The target is a galectin from Esox lucius.

Target sequence: MTITVKGMVKPNAKKFALNLSKGNDIALHVNPRFDEMGKKTIVCNSMIGGRWGKEERHNTYFPFIQGNPFEMKIMCTDMEFKVAVNNIQFIDFKNRIHDLASIKMLDVHCDITLTSVDIISI

Starting minibinder sequence: GPEPYLLIYWADGKMYVVLFFFGENHDMALLITIPVKGFSKEEKEKLEEEYIKLFLEEAKKLGIEVESAELKREKDEKGNDVLILRLKEKEN

Co-folded model of the target and the binder:
Amino acid sequence: MTITVKGMVKPNAKKFALNLSKGNDIALHVNPRFDEMGKKTIVCNSMIGGRWGKEERHNTYFPFIQGNPFEMKIMCTDMEFKVAVNNIQFIDFKNRIHDLASIKMLDVHCDITLTSVDIISI
Amino acid sequence: GPEPYLLIYWADGKMYVVLFFFGENHDMALLITIPVKGFSKEEKEKLEEEYIKLFLEEAKKLGIEVESAELKREKDEKGNDVLILRLKEKEN
Repeated sequence: MTITVKGMVKPNAKKFALNLSKGNDIALHVNPRFDEMGKKTIVCNSMIGGRWGKEERHNTYFPFIQGNPFEMKIMCTDMEFKVAVNNIQFIDFKNRIHDLASIKMLDVHCDITLTSVDIISI
Repeated sequence: GPEPYLLIYWADGKMYVVLFFFGENHDMALLITIPVKGFSKEEKEKLEEEYIKLFLEEAKKLGIEVESAELKREKDEKGNDVLILRLKEKEN
């Protein structure tokens, strides 16, 4: 299953978070931070039973541009999530829940707006 | 700004459903996948109606005052049926 997310980064964005959830658990949390100690960093994690897991930090590629649109694709399998932005895959995140149930929520907080969310069958 | 929408499409023995809503500081989509292999046309139509009803109920819970709704039926590049329902919110 591939989820295609189109959105816009706000002109003065400081951070945002995108969550793919099942119930109260977060299977994939993607948290771009535009200025963390002068650096642009993407932090990924999961939340299981109300507890955050181990952070995975990505410091070498930051595809989000303040004031610009983006297209994100999230490829979901039982084993992992693969994330591409503007057709460049740069995140592999192990699926810690191991249950891609029939109902999931995608939400976004803070400094972006979404324009569309689609599911593409492979 | 963007309008809330419901997307339903049918592919590979599954019904895919997206309910998309915009909030003040929080945009969200509910993503539902339902196995429908062996379902009749009538059974698929009933599921479609149930998710349309769910979408409208969720919009009401979120305080969205609906002026009108626009329903379109299309086919994708592979010939899969696609339903798109968009809500038009009342003006101030």

All structures and outcomes here are computed predictions, and none has been tested in the lab.

The first variant, D27V in the binder's third strand, ranks worse than the starting design. Valine replaces a negative charge with a branched hydrocarbon. Neither design is placed on the target with confidence, so contacts cannot explain the drop, and the start remains the running best.

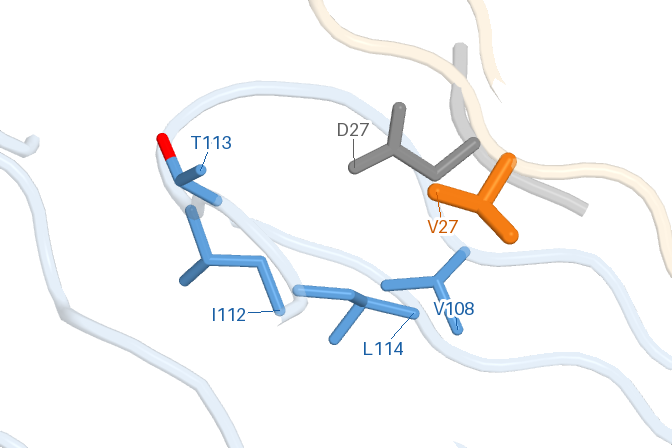
D27V, with the old side chain in gray, the new one in orange, and target residues Val108, Ile112, Thr113 and Leu114 in blue. Only one of the repeated predictions is pictured each time, with dashes for its possible hydrogen bonds; a bond that most other predictions lack is treated as absent in the text.

L7I, in the binder's first strand, ranks about the same and is not kept. Isoleucine matches leucine in size and greasiness but branches closer to the backbone. The binder's placement stays uncertain.

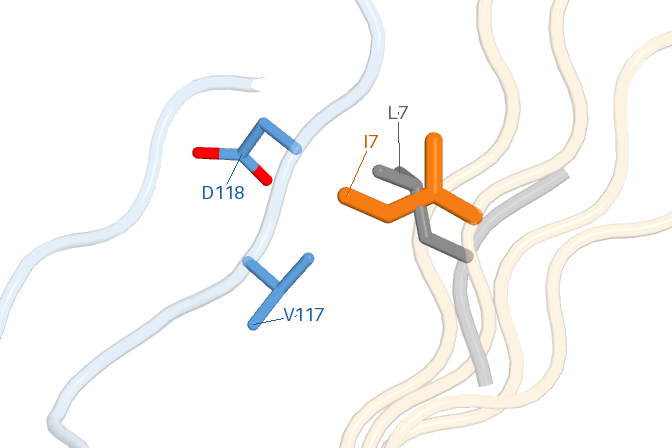
L7I with the target's Val117 and Asp118.

Back in the third strand, L31E ranks worse. It trades a hydrophobic side chain for an acid, which is generally costly to bury, though there is no reliable arrangement of the two chains in which to check that.

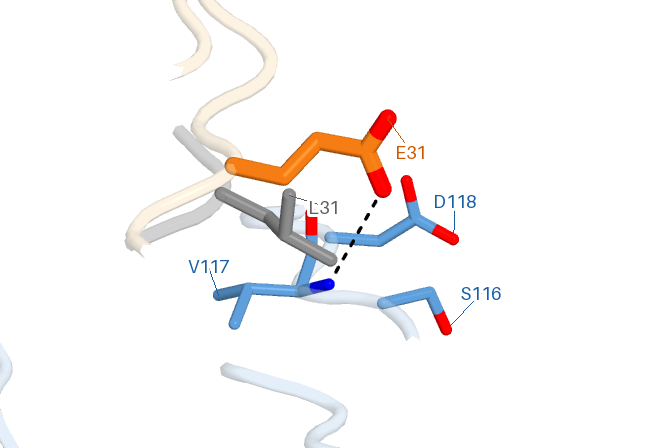
L31E, with the old binder laid onto the new pose, and the target's Ser116, Val117 and Asp118.

V18Q also ranks worse. Valine suits a strand, and the longer, polar glutamine may fit the binder's second strand less well. The complex remains too uncertain to say more.

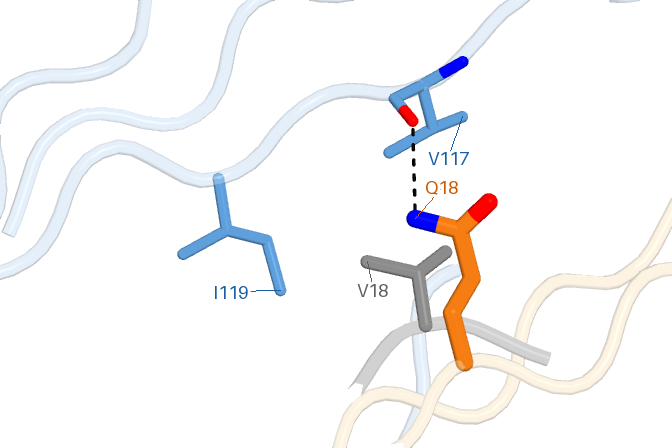
V18Q alongside target residues Val117 and Ile119.

The third-strand substitution A29V gives a worse ranking. Valine adds bulk right beside the backbone, so crowding is a possible cause, but neither version has dependable contacts to confirm it.

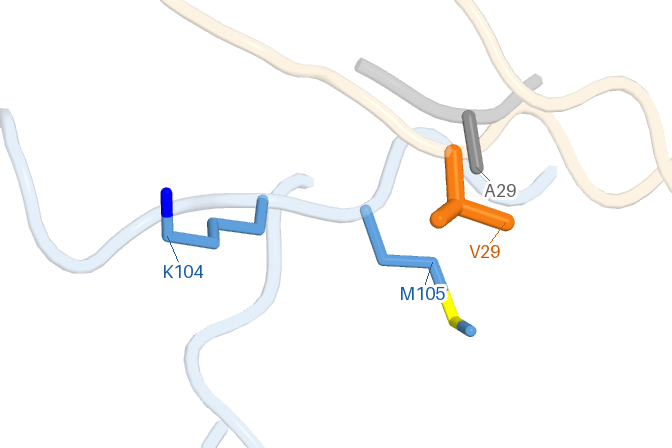
A29V and the target's Lys104 and Met105, with the old binder overlaid on the new pose.

With F20Y, in the second strand, the design ranks worse. The aromatic ring stays and gains a polar hydroxyl. Where the binder sits is still unresolved, which leaves the reason open.

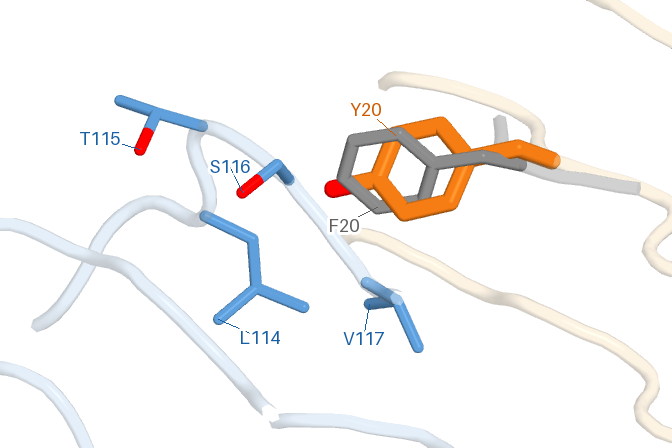
F20Y with the target stretch from Leu114 to Val117.

L31K ranks worse than the running best, again without a trustworthy placement. Both a positive and a negative charge have now fared worse than leucine at binder position 31, suggesting that its hydrophobic character is what matters.

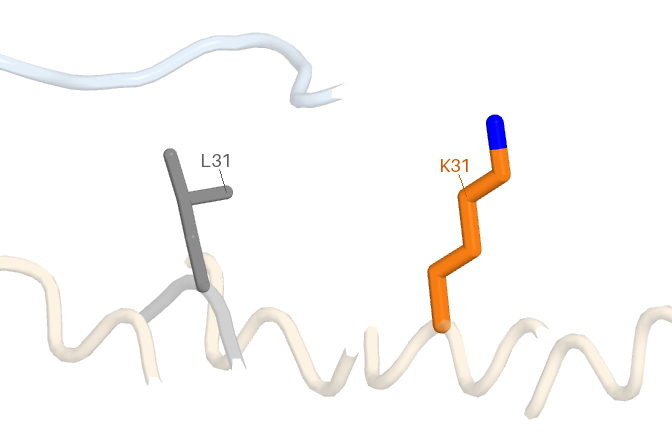
L31K, with the old binder laid onto the new pose and no target residue near enough to draw.

D27W ranks worse too. It puts the largest aromatic side chain in place of a small acid in the third strand, and the binder still has no well-defined position. Together with D27V, this hints that hydrophobic bulk is unwelcome here.

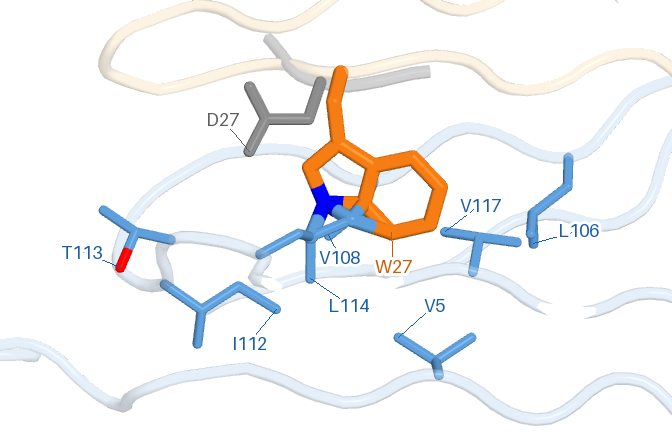
D27W among target residues including Val5, Leu106, Val108, Ile112 and Leu114.

One position earlier, H26E leaves the ranking about the same. The binder's His26 has no contacts that can be assigned reliably, whereas Glu26 is modelled hydrogen bonding to the target's His109. An acid is a reasonable partner for histidine, but the bond brings no clear advantage, and the running best is still the starting design.

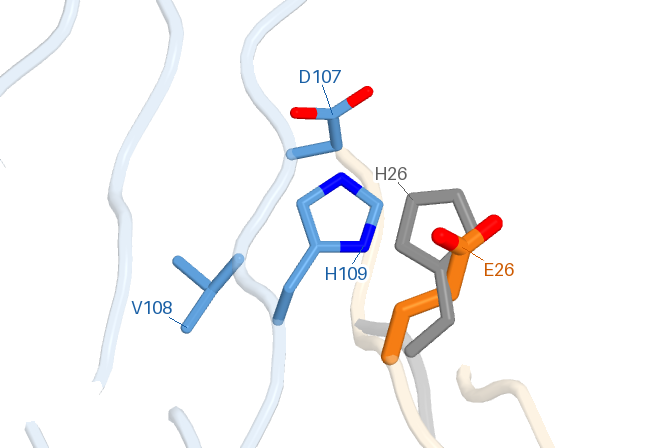
H26E with the target's Asp107, Val108 and His109.

Y9R, in the first strand, ranks better. With Tyr9 the binder's placement is uncertain. With Arg9, it forms a salt bridge to the target's Asp118, donates a hydrogen bond to the backbone of target Ile119 and rests against target Ile120.

Arginine seems well matched to this patch, where an acid sits beside hydrophobic residues. Its positive tip can pair with both a carboxylate and a backbone carbonyl, and its long stem can lie along a nonpolar neighbor. Tyrosine offers no such charge. This variant becomes the running best.

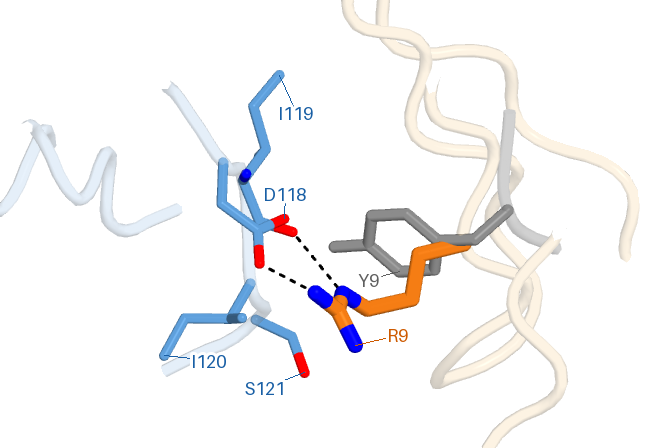
Y9R with target residues Asp118, Ile119, Ile120 and Ser121.

Adding F22P, in the loop between the second and third strands, makes the design rank better again. The binder's Phe22 only grazes the target's Leu114, and Pro22 has no consistent contact with the target. Some packing also disappears, between binder Asp27 and target Val108 and between binder Met28 and target Asp107.

These contacts do not account for the gain. Proline restricts the backbone, so it may help the loop hold a useful turn, while replacing a large ring that does little at the interface. F22P is carried forward with Y9R.

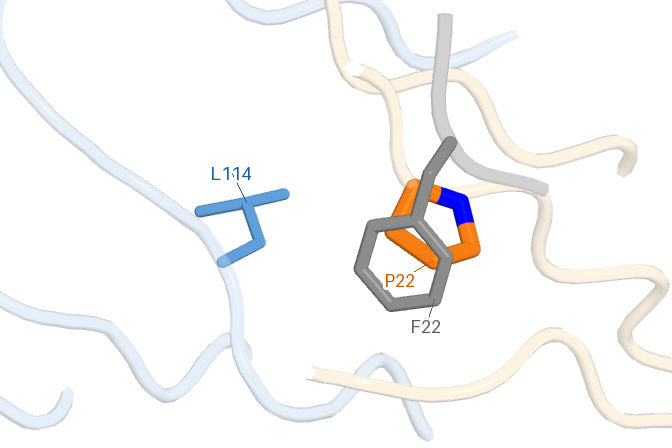
F22P and the target's Leu114.

In the same loop, N25D ranks about level with the running best. The binder's Asn25 hydrogen bonds to the target's Lys10, and Asp25 turns that into a salt bridge, while both pair through their backbone with target Cys110. Binder Phe20 also picks up contact with target Ser116. A charge pair in a loop may gain little over a neutral hydrogen bond because water competes for it. Asn25 stays.

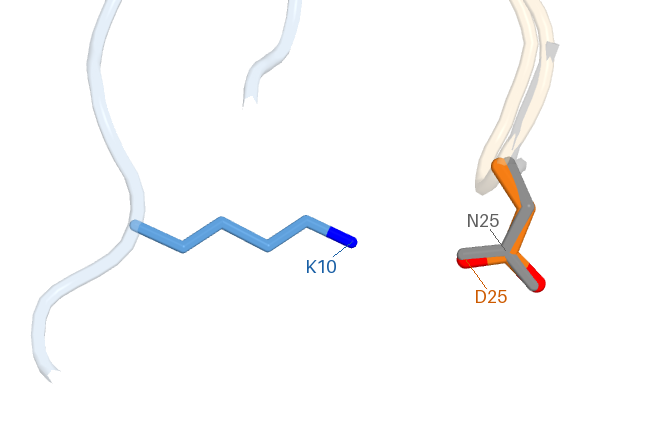
N25D beside Lys10 of the target.

D27S ranks better. Like Asp27, the binder's Ser27 makes a backbone hydrogen bond with the target's Val108 and sits against target Leu114, although the aspartate's hydrogen bond to the Leu114 backbone is lost. Elsewhere, binder Phe20 meets target Ser116 and the backbone of binder Glu24 bonds to target Lys10, while binder His26 loses its packing against target Asp107.

A small, neutral side chain is plausibly easier than a charge to accommodate beside these nonpolar target residues. That reading also fits the worse results for the bulkier valine and tryptophan, though they were tried on the starting design. D27S joins the running best.

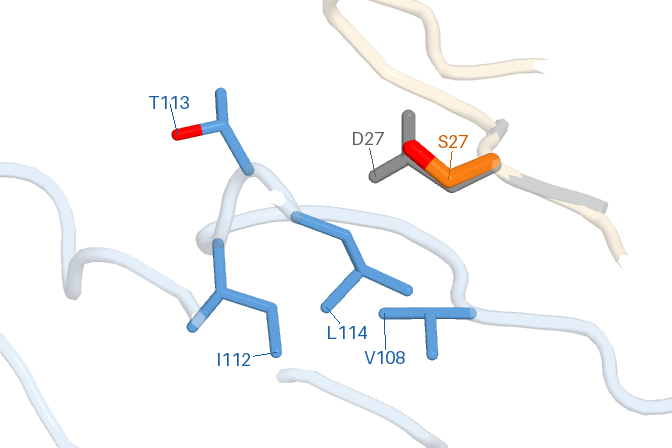
D27S with the target's Val108, Ile112, Thr113 and Leu114.

Two positions along the strand, A29L ranks far worse. The binder's Ala29 pairs through its backbone with the target's Leu106 and touches target Val117. Leu29 keeps both interactions and adds side-chain contact with Leu106. Binder Met28 gains contact with target Met105, while binder Val18 loses it with target Asp118.

Extra contact is no guarantee of a better fit. Since valine also ranks worse here, the likely explanation is a tight space that takes a methyl group but forces the interface to adjust around anything larger.

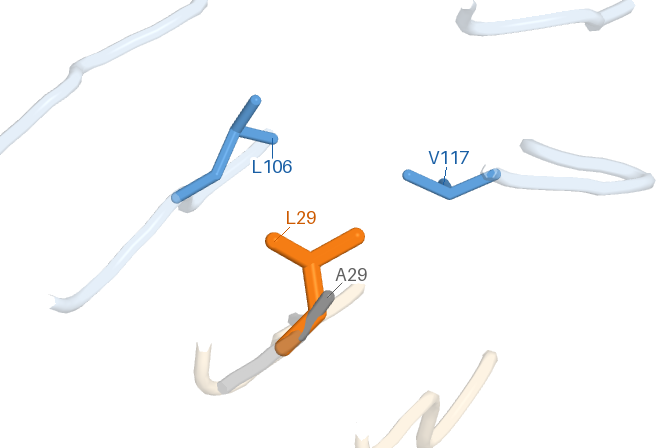
A29L with target residues Leu106 and Val117.

The second-strand variant Y16L ranks better. The binder's Tyr16 lies against the target's Ile119 and Ser121, and Leu16 retains both while also reaching Ile120. Nearby, binder Asp12 comes to rest against target Ser121. A compact, branched side chain may nestle against the isoleucines more easily than a flat ring with a polar tip. Leu16 is carried forward.

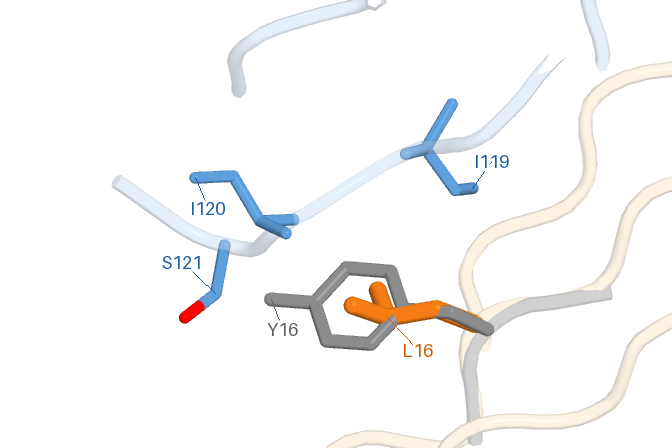
Y16L with the target's Ile119, Ile120 and Ser121.

I32L, in the third strand, makes little difference to the ranking. The binder's Ile32 leans on the target's Ile103, whereas Leu32 only brushes target Ile119. The variant also loses packing between binder Asp12 and target Ser121 and between binder Leu31 and target Lys104, as well as the backbone bond from binder Thr33 to target Ser102. The contacts do not explain why these losses cost so little. The running best keeps Ile32.

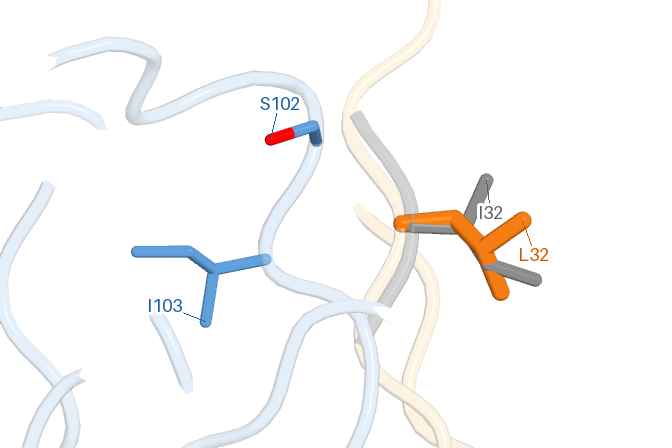
I32L alongside Ser102 and Ile103 of the target.

P22R ranks far worse. In the running best, the binder's Pro22 makes only glancing contact with the target's Leu114. Arg22 settles against target Thr113, while binder Pro2 loses contact with target Thr115. That modest exchange hardly explains so large a drop. Proline outranks both phenylalanine and arginine here, which suggests that the shape of the loop matters more than what its side chain touches.

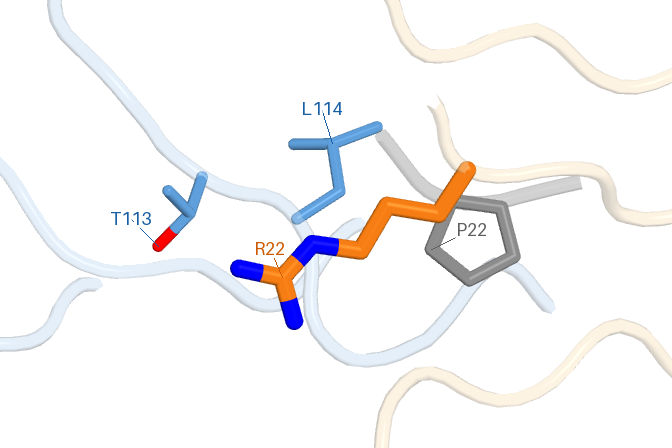
P22R with target residues Thr113 and Leu114.

In the first strand, L7F ranks worse. The binder's Leu7 and Phe7 each just skim the target's Asp118, so the ring adds no useful contact, and binder Asp12 no longer rests against target Ser121. Because the similarly sized isoleucine was tolerated earlier, the added bulk may be disturbing the binder's own packing.

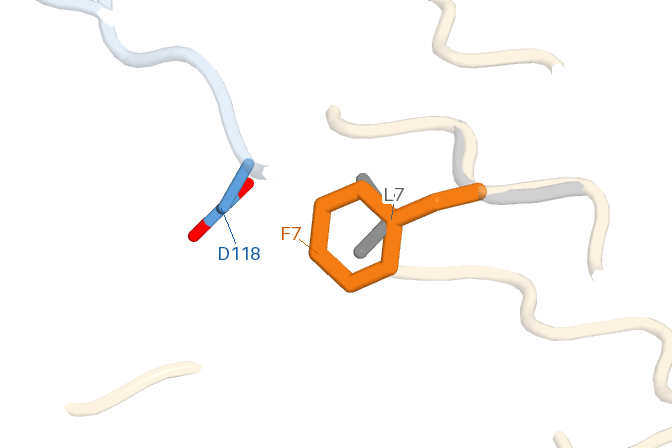
L7F and the target's Asp118.

The best design overall combines Y9R, Y16L, F22P and D27S. It ranks far better than the start, and its interface is predicted with confidence.

Final minibinder sequence: GPEPYLLIRWADGKMLVVLFFPGENHSMALLITIPVKGFSKEEKEKLEEEYIKLFLEEAKKLGIEVESAELKREKDEKGNDVLILRLKEKEN

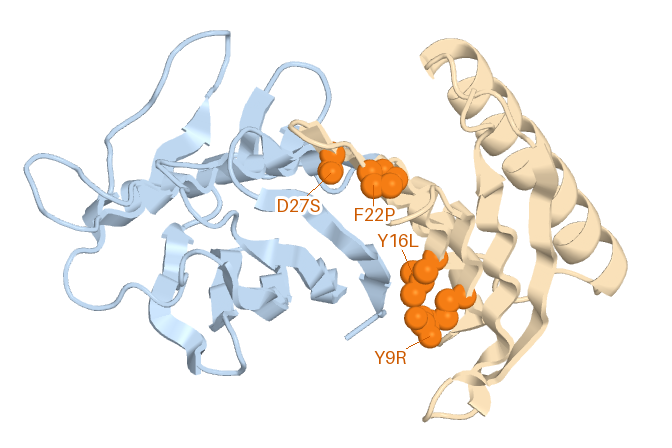
The whole final complex, with the target in pale blue, the binder in pale orange and the side chains that differ from the start as orange spheres.

For this target, the predictions favor a binder that pairs with it strand to strand. The binder's Asn25, Ser27, Ala29, Leu31 and Thr33 make backbone hydrogen bonds with the target's Cys110, Val108, Leu106, Lys104 and Ser102, respectively. Along this run, the preferred side chains are small and neutral at position 27, as small as alanine at 29, and hydrophobic at 31, where leucine meets the target's Ile3 and Ile119.

Beside that pairing, the predictions favor a nonpolar second strand, with binder Leu16, Val18 and Phe20 covering the target from Leu114 to Ser121. Polar partners complete the modelled interface: arginine at binder position 9 answers the target's Asp118, and binder Glu24 and Asn25 engage its Lys10, with aspartate doing about as well at 25. Proline is preferred at binder position 22, probably for the turn it supports.

The changes to avoid in the binder, as far as these predictions go, are hydrophobic bulk at 27 or 29, either charge at 31, more polar replacements at 18 or 20, arginine at 22 and phenylalanine at 7.